User: How can a small protein hold on to a surface where exposed hydrophobic side chains sit among arginines and polar strand edges? The target is a FLYWCH-type domain-containing protein from Cucujiformia, and the binder is a 77-residue minibinder.

Target sequence: MGAFSPSMFLEGFIHVGAGTKNPKIILDSNEFTINTRQGSRTRWRCTQYFKCKCAATLVTYGRVVNVNRFHNHPPMNPKLSEHYLVQAVTIVRTGKH

Starting binder: SELRRLAERLRRVMRRIADGARVRARAAQNSSGSIAVQIEIYDPNAAAAGEEGGRDEMRFLFRSLRQMRRFIRDLEQ

Predicted complex (target, then binder):
């Protein structure tokens, strides 16, 4: 069974697209766009929501990223352009069924 | 107990990160020493959007009180 360190589950990095209106997050080789944003809370939706009916979402509170659901498709491996910035975050994987 | 004190610290830092939203924390330690902390954030913005019954749930898993203490300290900074 894998040699998981505590930092693999609680500390991580995301790539954040520096768009003006519609920033994106890349996490686990999949891309997310904003679904709703109010106050400190942002809900992000997998870009494969419409085509693949993917239910994967993130909810962010500042540097804390809660990963709620699994993707129903393999990683899409989006290209990382120079416009994506690496941001250190705390990743919580709650995993709802 | 130290578990209760650490769980309260985690609750407070999550409340700060969530702009003062109401936060509840429940912590339990099993016989192997591992710790689970369930954090519930009752965010009016989630409620207004009709999401998740107006709350977010997070489940933090720690292997020990020492790991939990270190994690909370880092998050507080």
């Amino acid at each position: 069974m894998g040699a998981f360190s505590p930092s693999m589950f609680l500390e991580g990095f995301i790539h954040v697209g520096a768009g003006t209106k519609n920033p994106k997050i890349i996490l686990d080789s999949n891309e997310f766009t904003i679904n709703t944003r109010q106050g400190s809370r942002t809900r992000w939706r997998c870009t494969q929501y419409f085509k693949c009916k993917c239910a994967a979402t993130l909810v962010t509170y500042g540097r804390v990223v809660n990963v709620n659901r699994f993707h129903n498709h393999p990683p899409m491996n989006p290209k990382l352009s120079e416009h994506y910035l690496v941001q250190a975050v705390t990743i919580v994987r709650t995993g709802k069924h | 107990s130290e578990l209760r004190r650490l769980a309260e610290r985690l609750r407070r830092v999550m409340r700060r990160i969530a702009d003062g939203a109401r936060v509840r924390a429940r912590a339990a330690q099993n016989s192997s020493g591992s710790i689970a902390v369930q954090i519930e954030i009752y965010d009016p913005n989630a409620a207004a959007a009709g999401e998740e019954g107006g709350r977010d749930e997070m489940r933090f898993l720690f292997r020990s009180l020492r790991q939990m203490r270190r994690f909370i300290r880092d998050l507080e900074q």

Advisor: It has to cover the nonpolar patches while giving partners to the charges and backbone groups it takes out of water. All structures and binding effects discussed here are computed predictions, not measurements.

User: In the binder's loops, Asp19 hydrogen-bonds to target Ser40, while Glu51 bonds to target Thr36 and forms salt bridges with target Arg41 and Arg43. Binder Gln67, in helix 3, has no steady contact. Would you expect D19W, E51N and Q67R to help engagement?

Advisor: No, they should hinder it severely, and no reliable bound arrangement emerges. Removing two acids and adding an arginine may suit this basic surface poorly, though no single replacement can be blamed. The starting design remains the current lead.

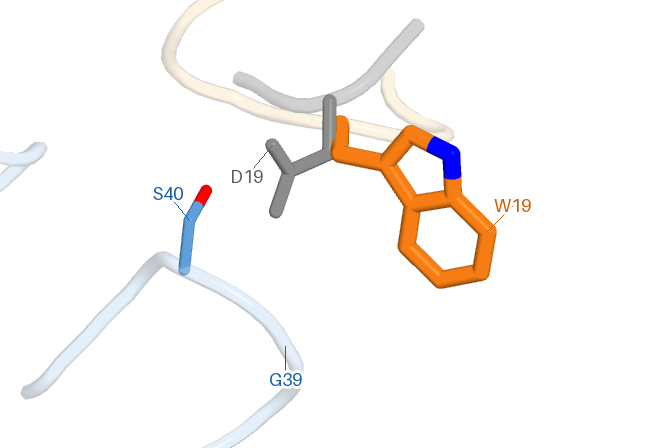
D19W is shown near target Gly39 and Ser40, with the old side chain gray, the new one orange and target residues blue. These views use one predicted model apiece and draw its polar contacts as dashes; the text goes by what most predictions agree on, which may be fewer bonds.

User: Can E51L with Q67R be regarded as beneficial? This keeps binder Asp19 but again replaces the glutamate facing target Thr36, Arg41 and Arg43.

Advisor: No, the pair is predicted to be highly detrimental, leaving the binder's placement uncertain. Leucine cannot form salt bridges, which is a plausible cause, but both designs also share Q67R.

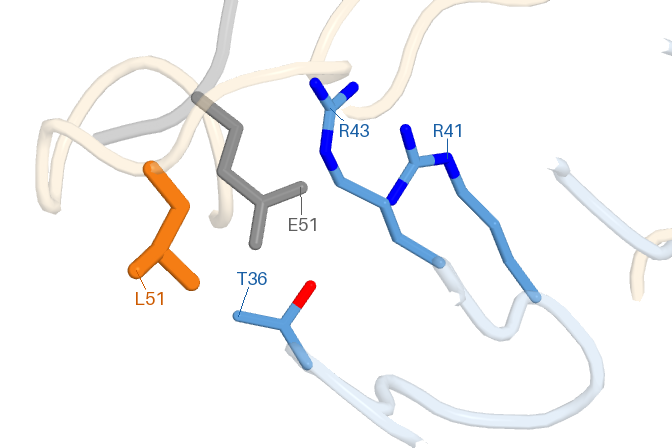
E51L is shown with target Thr36, Arg41 and Arg43.

User: Binder Ala46, in helix 2, rests against target Arg41, and Leu61, in strand 3, grazes target Leu10. Assess whether A46V with L61E damages binding.

Advisor: It doesn't; predicted binding improves, and both replacements enter the current lead. Val46 still meets target Arg41, and Glu61 only brushes target Phe9 and Leu10. Binder Ile17 gains a backbone hydrogen bond to target Ser40, and binder Asp74 no longer sits near the like charge of target Glu11, although binder Met14 leaves target Val64. Fuller packing or less repulsion could explain the gain.

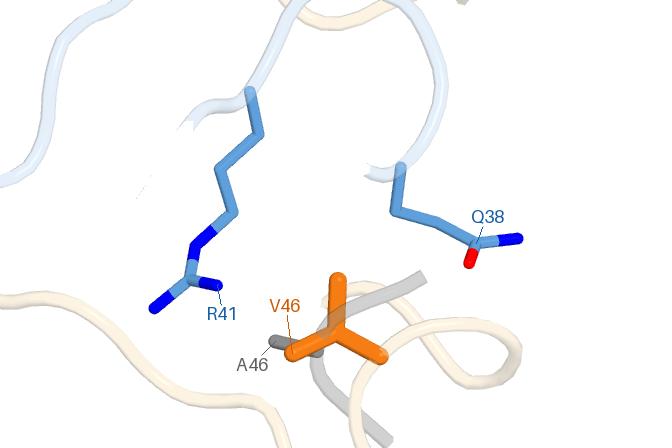
A46V is shown with target Gln38 and Arg41.

User: Binder Glu51 bonds to target Thr36 and Arg41, Asp56 in strand 3 bonds to target Arg41 and Tyr61, and Leu75 in helix 3 touches target Val64. Quick question: do E51Q, D56Y and L75Y make it bind better?

Advisor: No, it is predicted to bind far worse, with no dependable docking. Target Arg41 loses two acidic partners at once, and the two tyrosines may also be hard to accommodate.

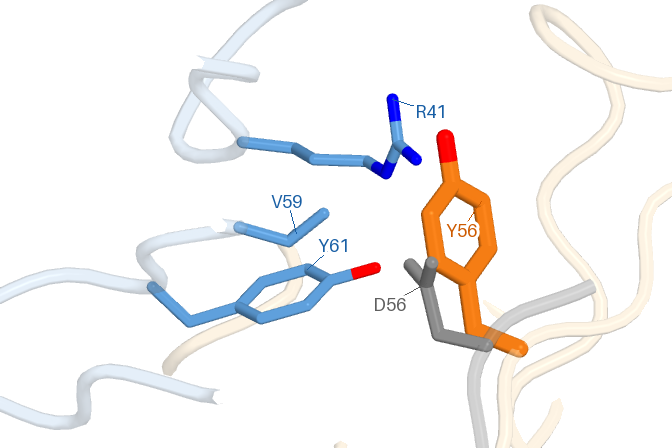
D56Y is laid onto the earlier design's pose beside target Arg41, Val59 and Tyr61.

User: Binder Ala18, in helix 1, lies against target Tyr61, and Val46 against target Arg41. Is A18V with V46Q predicted to improve on the current lead?

Advisor: No, it is a large step backward, and the modelled complex is unreliable. A branched valine may crowd the target's ring, or flexible glutamine may support the arginine less well than a compact nonpolar group does.

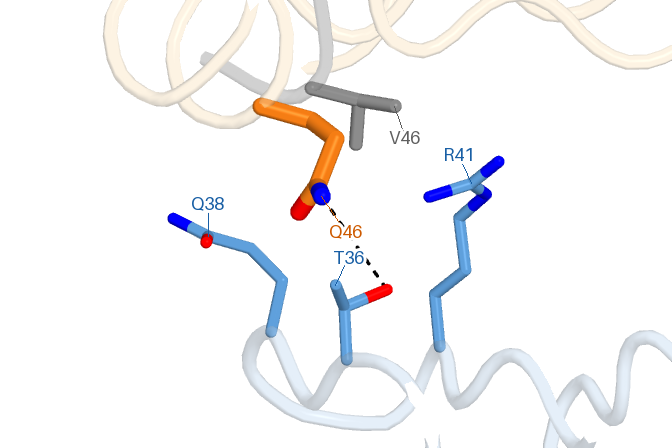
V46Q is shown with target Thr36, Gln38 and Arg41.

User: Binder Phe60, in strand 3, covers target Val92, and Leu75 meets target Val64. True or false: F60L with L75V changes binding very little.

Advisor: False; predicted binding deteriorates. Both smaller residues keep their partners, and Leu60 adds target Phe9. Other contacts form too, but binder Asp19 loses its hydrogen bonds to target Ser40, and binder Val46 leaves target Arg41. Reduced hydrophobic bulk may change how the binder settles.

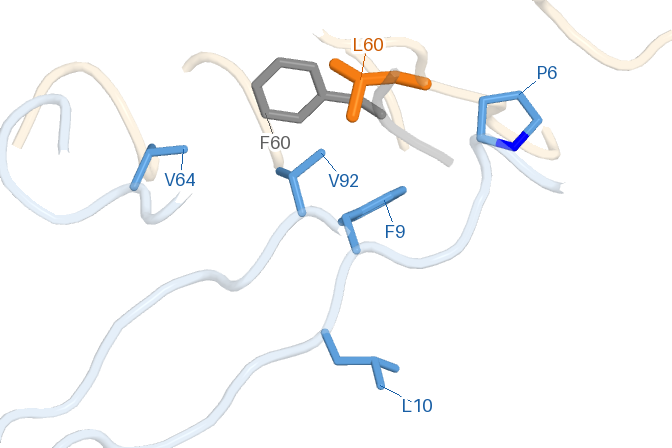
F60L is shown with target Phe9, Leu10, Val64 and Val92.

User: Binder Arg59, in strand 3, skims target Val92 and Thr94. The binder's loop residue Arg63 has no steady partner, and its Gln67 grazes target Phe9. Would you expect R59K, R63Q and Q67I to help?

Advisor: No, predicted engagement seems unaffected, so none is kept. Lys59 lies against target Thr94 and makes a backbone hydrogen bond to it, while Gln63 and Ile67 find no lasting contact. Exchanging one long cation for another probably alters little.

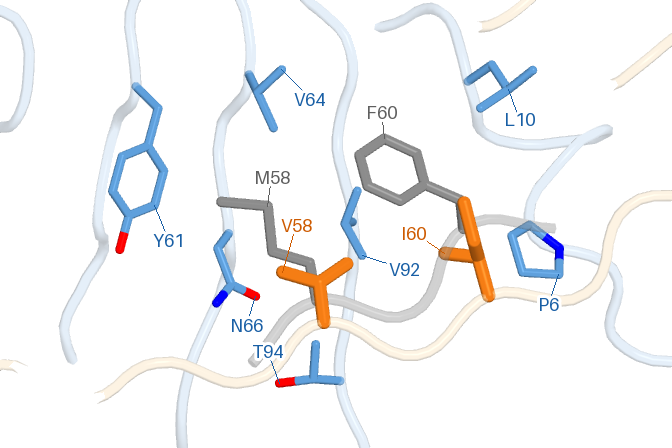
M58V and F60I are shown with target Leu10, Tyr61, Val64, Asn66 and Val92.

User: Before leaving strand 3, take the design that precedes that one, built on the same lead. Binder Met58 touches target Tyr61, Val64 and Asn66, Phe60 touches target Val92, and Phe62 touches target Leu10. Can M58V, F60I and F62I be regarded as beneficial?

Advisor: No, they are predicted to be very detrimental, and no convincing complex forms. Beta-branched residues generally suit strands, but these probably lack the reach and broad surfaces of methionine and phenylalanine. That contrasts with the conservative R59K exchange on the same strand.

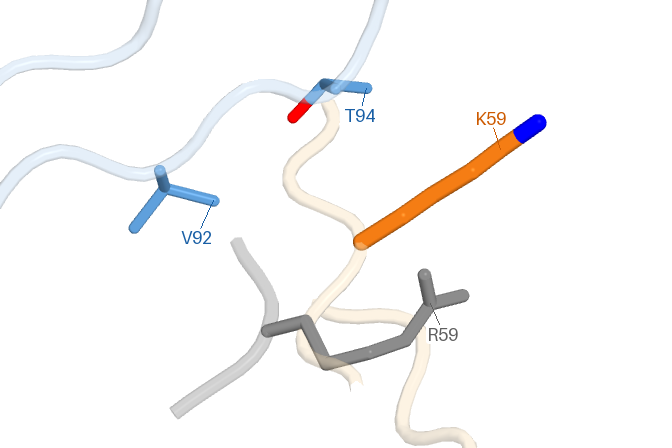
R59K is shown with target Val92 and Thr94.

User: Binder Ile17, in helix 1, contacts target Ser40 and Tyr61. Glu57, in strand 3, makes backbone hydrogen bonds to target Asn66 and Thr94, and binder Arg63 is unpaired. Assess whether I17M, E57Q and R63W damage binding.

Advisor: They do; predicted binding suffers and the binder shifts. Met17 keeps target Tyr61 but bonds to the backbone of target Arg41, Gln57 retains only target Asn66, and Trp63 reaches target Met8. Binder Asp19 loses its bonds to target Ser40, and binder Val46 leaves target Arg41, so the new contacts may not repay the displacement.

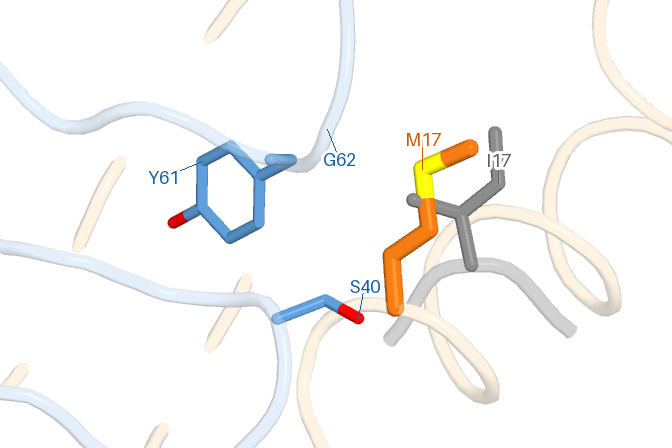
I17M is shown with target Ser40, Tyr61 and Gly62.

User: Binder Ala18 and Met58 both touch target Tyr61, Met58 also meets target Val64 and Asn66, and Asp19 bonds to target Ser40. Quick question: do A18N, D19L and M58Y improve binding?

Advisor: No, predicted binding is much worse, with no trustworthy placement. Leucine cannot reproduce aspartate's side-chain hydrogen bonds, and two larger residues may crowd target Tyr61.

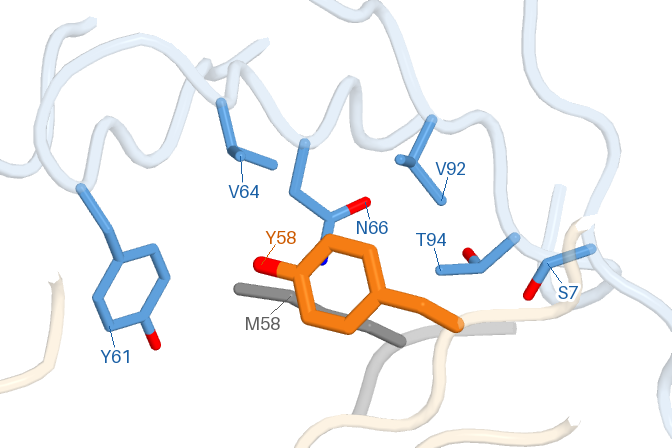
M58Y is shown with target Tyr61, Val64, Asn66 and Val92.

User: Binder Arg59 skims target Val92 and Thr94. In binder helix 3, Phe71 covers target Leu10 and Thr90, and Asp74 makes a salt bridge and a backbone hydrogen bond with target Arg63. Is the design with R59L, F71T and D74N predicted to be an improvement?

Advisor: Yes, a large predicted improvement, and it becomes the current lead. Leu59 rests on target Thr94 with a backbone hydrogen bond, Thr71 keeps target Leu10, and Asn74 keeps the backbone bond without the salt bridge. Binder Met14 regains target Val64, and binder Arg70 pairs with target Glu11. A smaller residue at 71 may let the helix seat better, but the three effects cannot be separated.

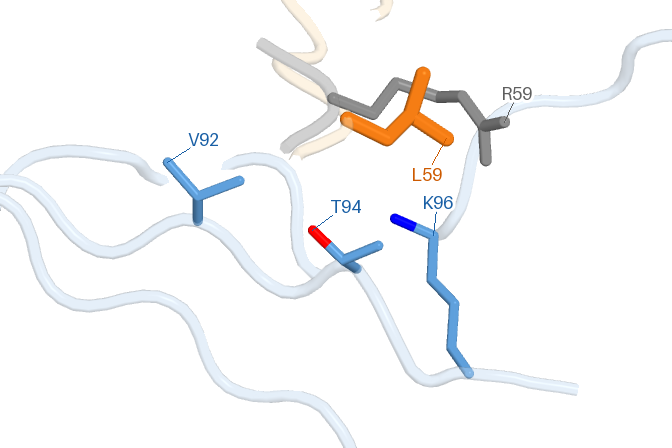
R59L is shown with target Val92, Thr94 and Lys96.

User: Binder Leu59 holds target Thr94, and Glu61 now touches target Met8 and pairs with target Lys96. Binder Ala28, in strand 1, has no steady contact. True or false: A28E, L59E and E61A change binding very little.

Advisor: True, as predicted, and the current lead stays. Glu28 finds no partner, Ala61 just brushes target Leu10, and Glu59 bonds backbone to backbone with target Arg93. Such pairing needs no particular side chain, which may explain the tolerance.

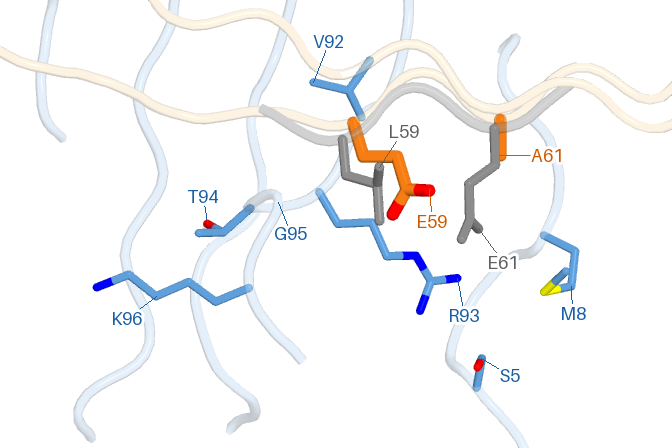
L59E and E61A are shown with target Met8, Arg93, Thr94 and Lys96.

User: Binder Asp56 bonds to target Arg41 and Tyr61, and Glu57 makes a backbone hydrogen bond to target Asn66. Would you expect D56E with E57D to help?

Advisor: No, modelled engagement seems unaffected, and neither is carried forward. Glu56 keeps the salt bridge, lies against target Val59 and Tyr61, and hydrogen-bonds to target Asn66. Asp57 preserves the backbone bond. With both charges retained, side-chain length appears to have some latitude.

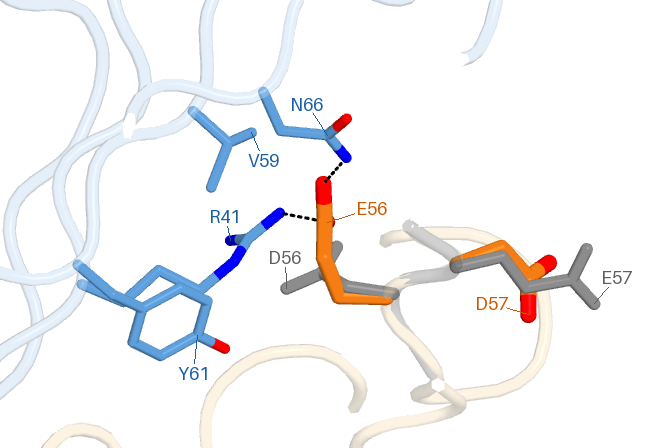
D56E and E57D are shown with target Arg41, Val59, Tyr61 and Asn66.

User: Binder Glu61 and Arg63 both touch target Met8, and Glu61 pairs with target Lys96. Can E61Y with R63K be regarded as beneficial?

Advisor: No, the pair is predicted to be inconsequential and is not kept. Binder Tyr61 grazes target Leu10, and Lys63 has no steady contact. Binder Glu57 takes over the salt bridge to target Lys96, perhaps offsetting the losses.

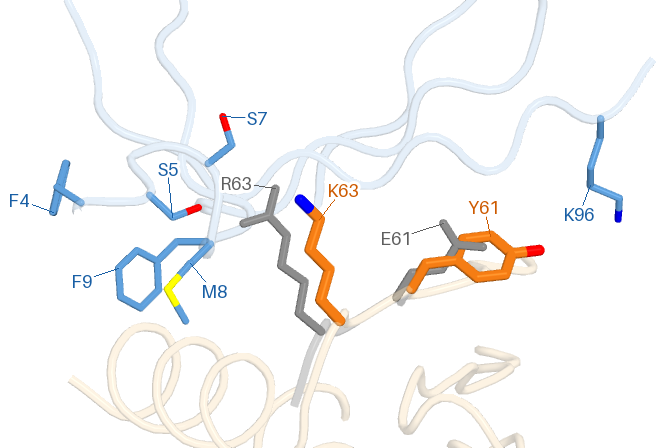
E61Y and R63K are shown with target Met8, Phe9 and Lys96.

User: In the current lead, binder Glu51 only brushes target Thr36, Arg41 and Arg43, while Leu59 sits on target Thr94. Assess whether E51V with L59F damages binding.

Advisor: It does; predicted binding suffers. Val51 has no steady contact, while Phe59 keeps target Thr94 and bonds to the backbone of target Arg93. Binder Met58 loses target Val64. Even a loosely placed acid may attract the arginines, though the new ring could also contribute to the decline.

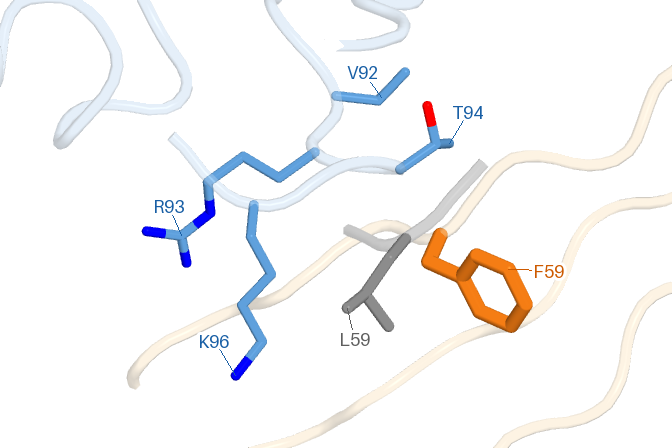
L59F is shown with target Val92, Arg93, Thr94 and Lys96.

User: Binder Asn45, in helix 2, lies against target Gln38, and Thr71 against target Leu10. Quick question: does N45D with T71F make it bind better?

Advisor: No, it is expected to bind far worse, and its position becomes uncertain. Restored bulk at 71 may unseat helix 3. Earlier leads accommodate Phe71, however, so the surrounding replacements or the new charge at 45 may matter.

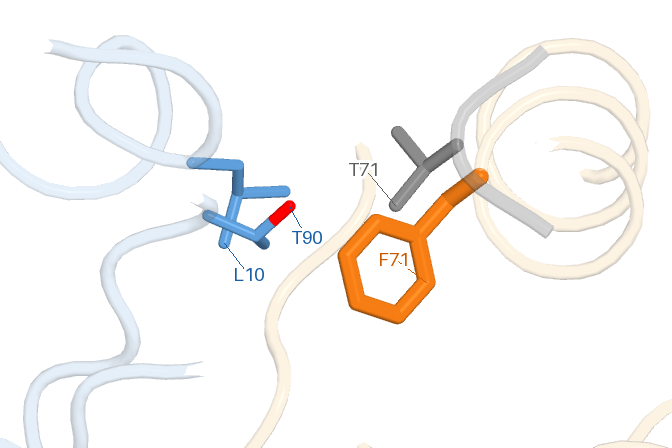
T71F is shown with target Leu10 and Thr90.

User: Binder Met58 touches target Val64 and Asn66, and Glu61 engages target Met8 and Lys96. Is M58Y with E61W predicted to improve on the current lead?

Advisor: No, the prediction is a large step backward. Tyr58 spreads over target Tyr61, Val64, Asn66 and Val92, and Trp61 meets target Pro6. Yet the salt bridge goes, and binder Leu59 loses target Thr94, whose hydrogen bond passes to binder Glu57. The large rings may disturb the strand's alignment despite their contacts.

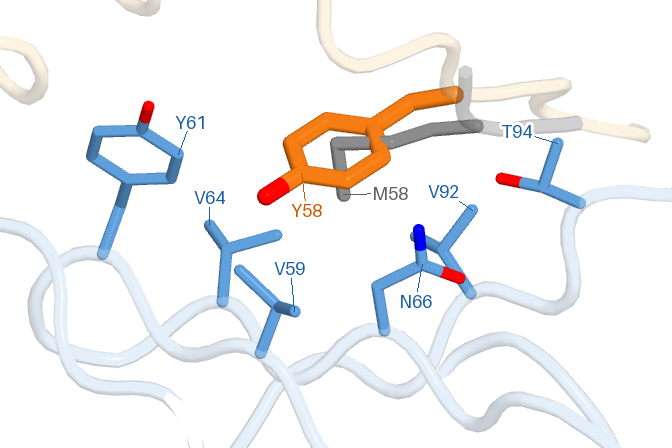
M58Y is shown with target Tyr61, Val64, Asn66, Val92 and Thr94.

User: Binder Glu51 lightly touches target Thr36, Arg41 and Arg43, and Thr71 meets target Leu10. True or false: E51S with T71M changes binding very little.

Advisor: False; predicted binding deteriorates. Ser51 has no lasting partner, Met71 lies on target Thr90 instead of Leu10, and binder Leu59 no longer rests against target Thr94. Either the lost charge or the longer side chain could be responsible.

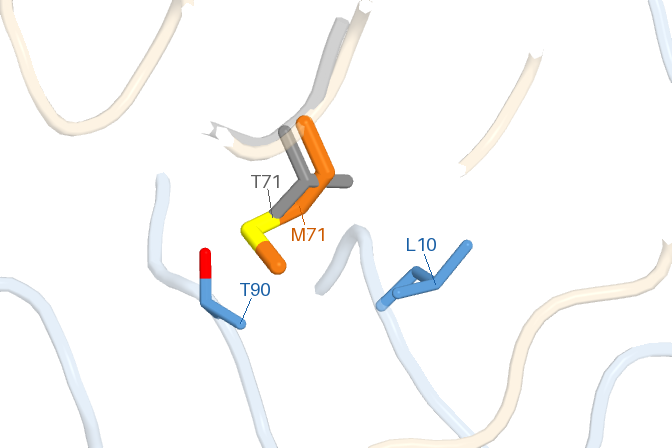
T71M is shown with target Leu10 and Thr90.

User: Which design comes out best, and what does this target want from a binder?

Advisor: The best carries A46V, R59L, L61E, F71T and D74N. It is predicted to bind far better than the start, with a confidently modelled interface.

Final binder: SELRRLAERLRRVMRRIADGARVRARAAQNSSGSIAVQIEIYDPNVAAAGEEGGRDEMLFEFRSLRQMRRTIRNLEQ

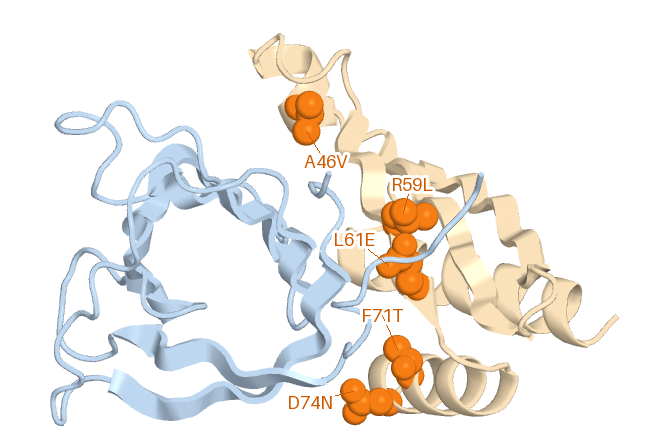
The final complex is shown with the target pale blue, the binder pale orange and side chains that differ from the start as orange spheres.

The predictions favor a binder whose strand 3 makes backbone hydrogen bonds from positions 57 and 59 to target Asn66 and Thr94, while Met58, Phe60 and Phe62 cover target Val64, Val92 and Leu10. Binder Ile17 and a small Ala18 sit against target Tyr61, and Asp19 bonds to target Ser40.

They also favor acids near target Arg41 and Arg43: aspartate or glutamate at binder position 56, with Glu51 and Glu52 in the adjoining loop. Compact Val46 and Thr71 belong to the best combination, as does binder Arg70 paired with target Glu11. Binder positions 59, 61 and 63 tolerate several side chains.

The predictions disfavor designs that remove the binder's acids at 19, 51 or 56, shrink Phe60, enlarge Ala18 or Thr71, or put valine or tyrosine at 58. Because every design combines replacements, these preferences remain inferences about individual positions.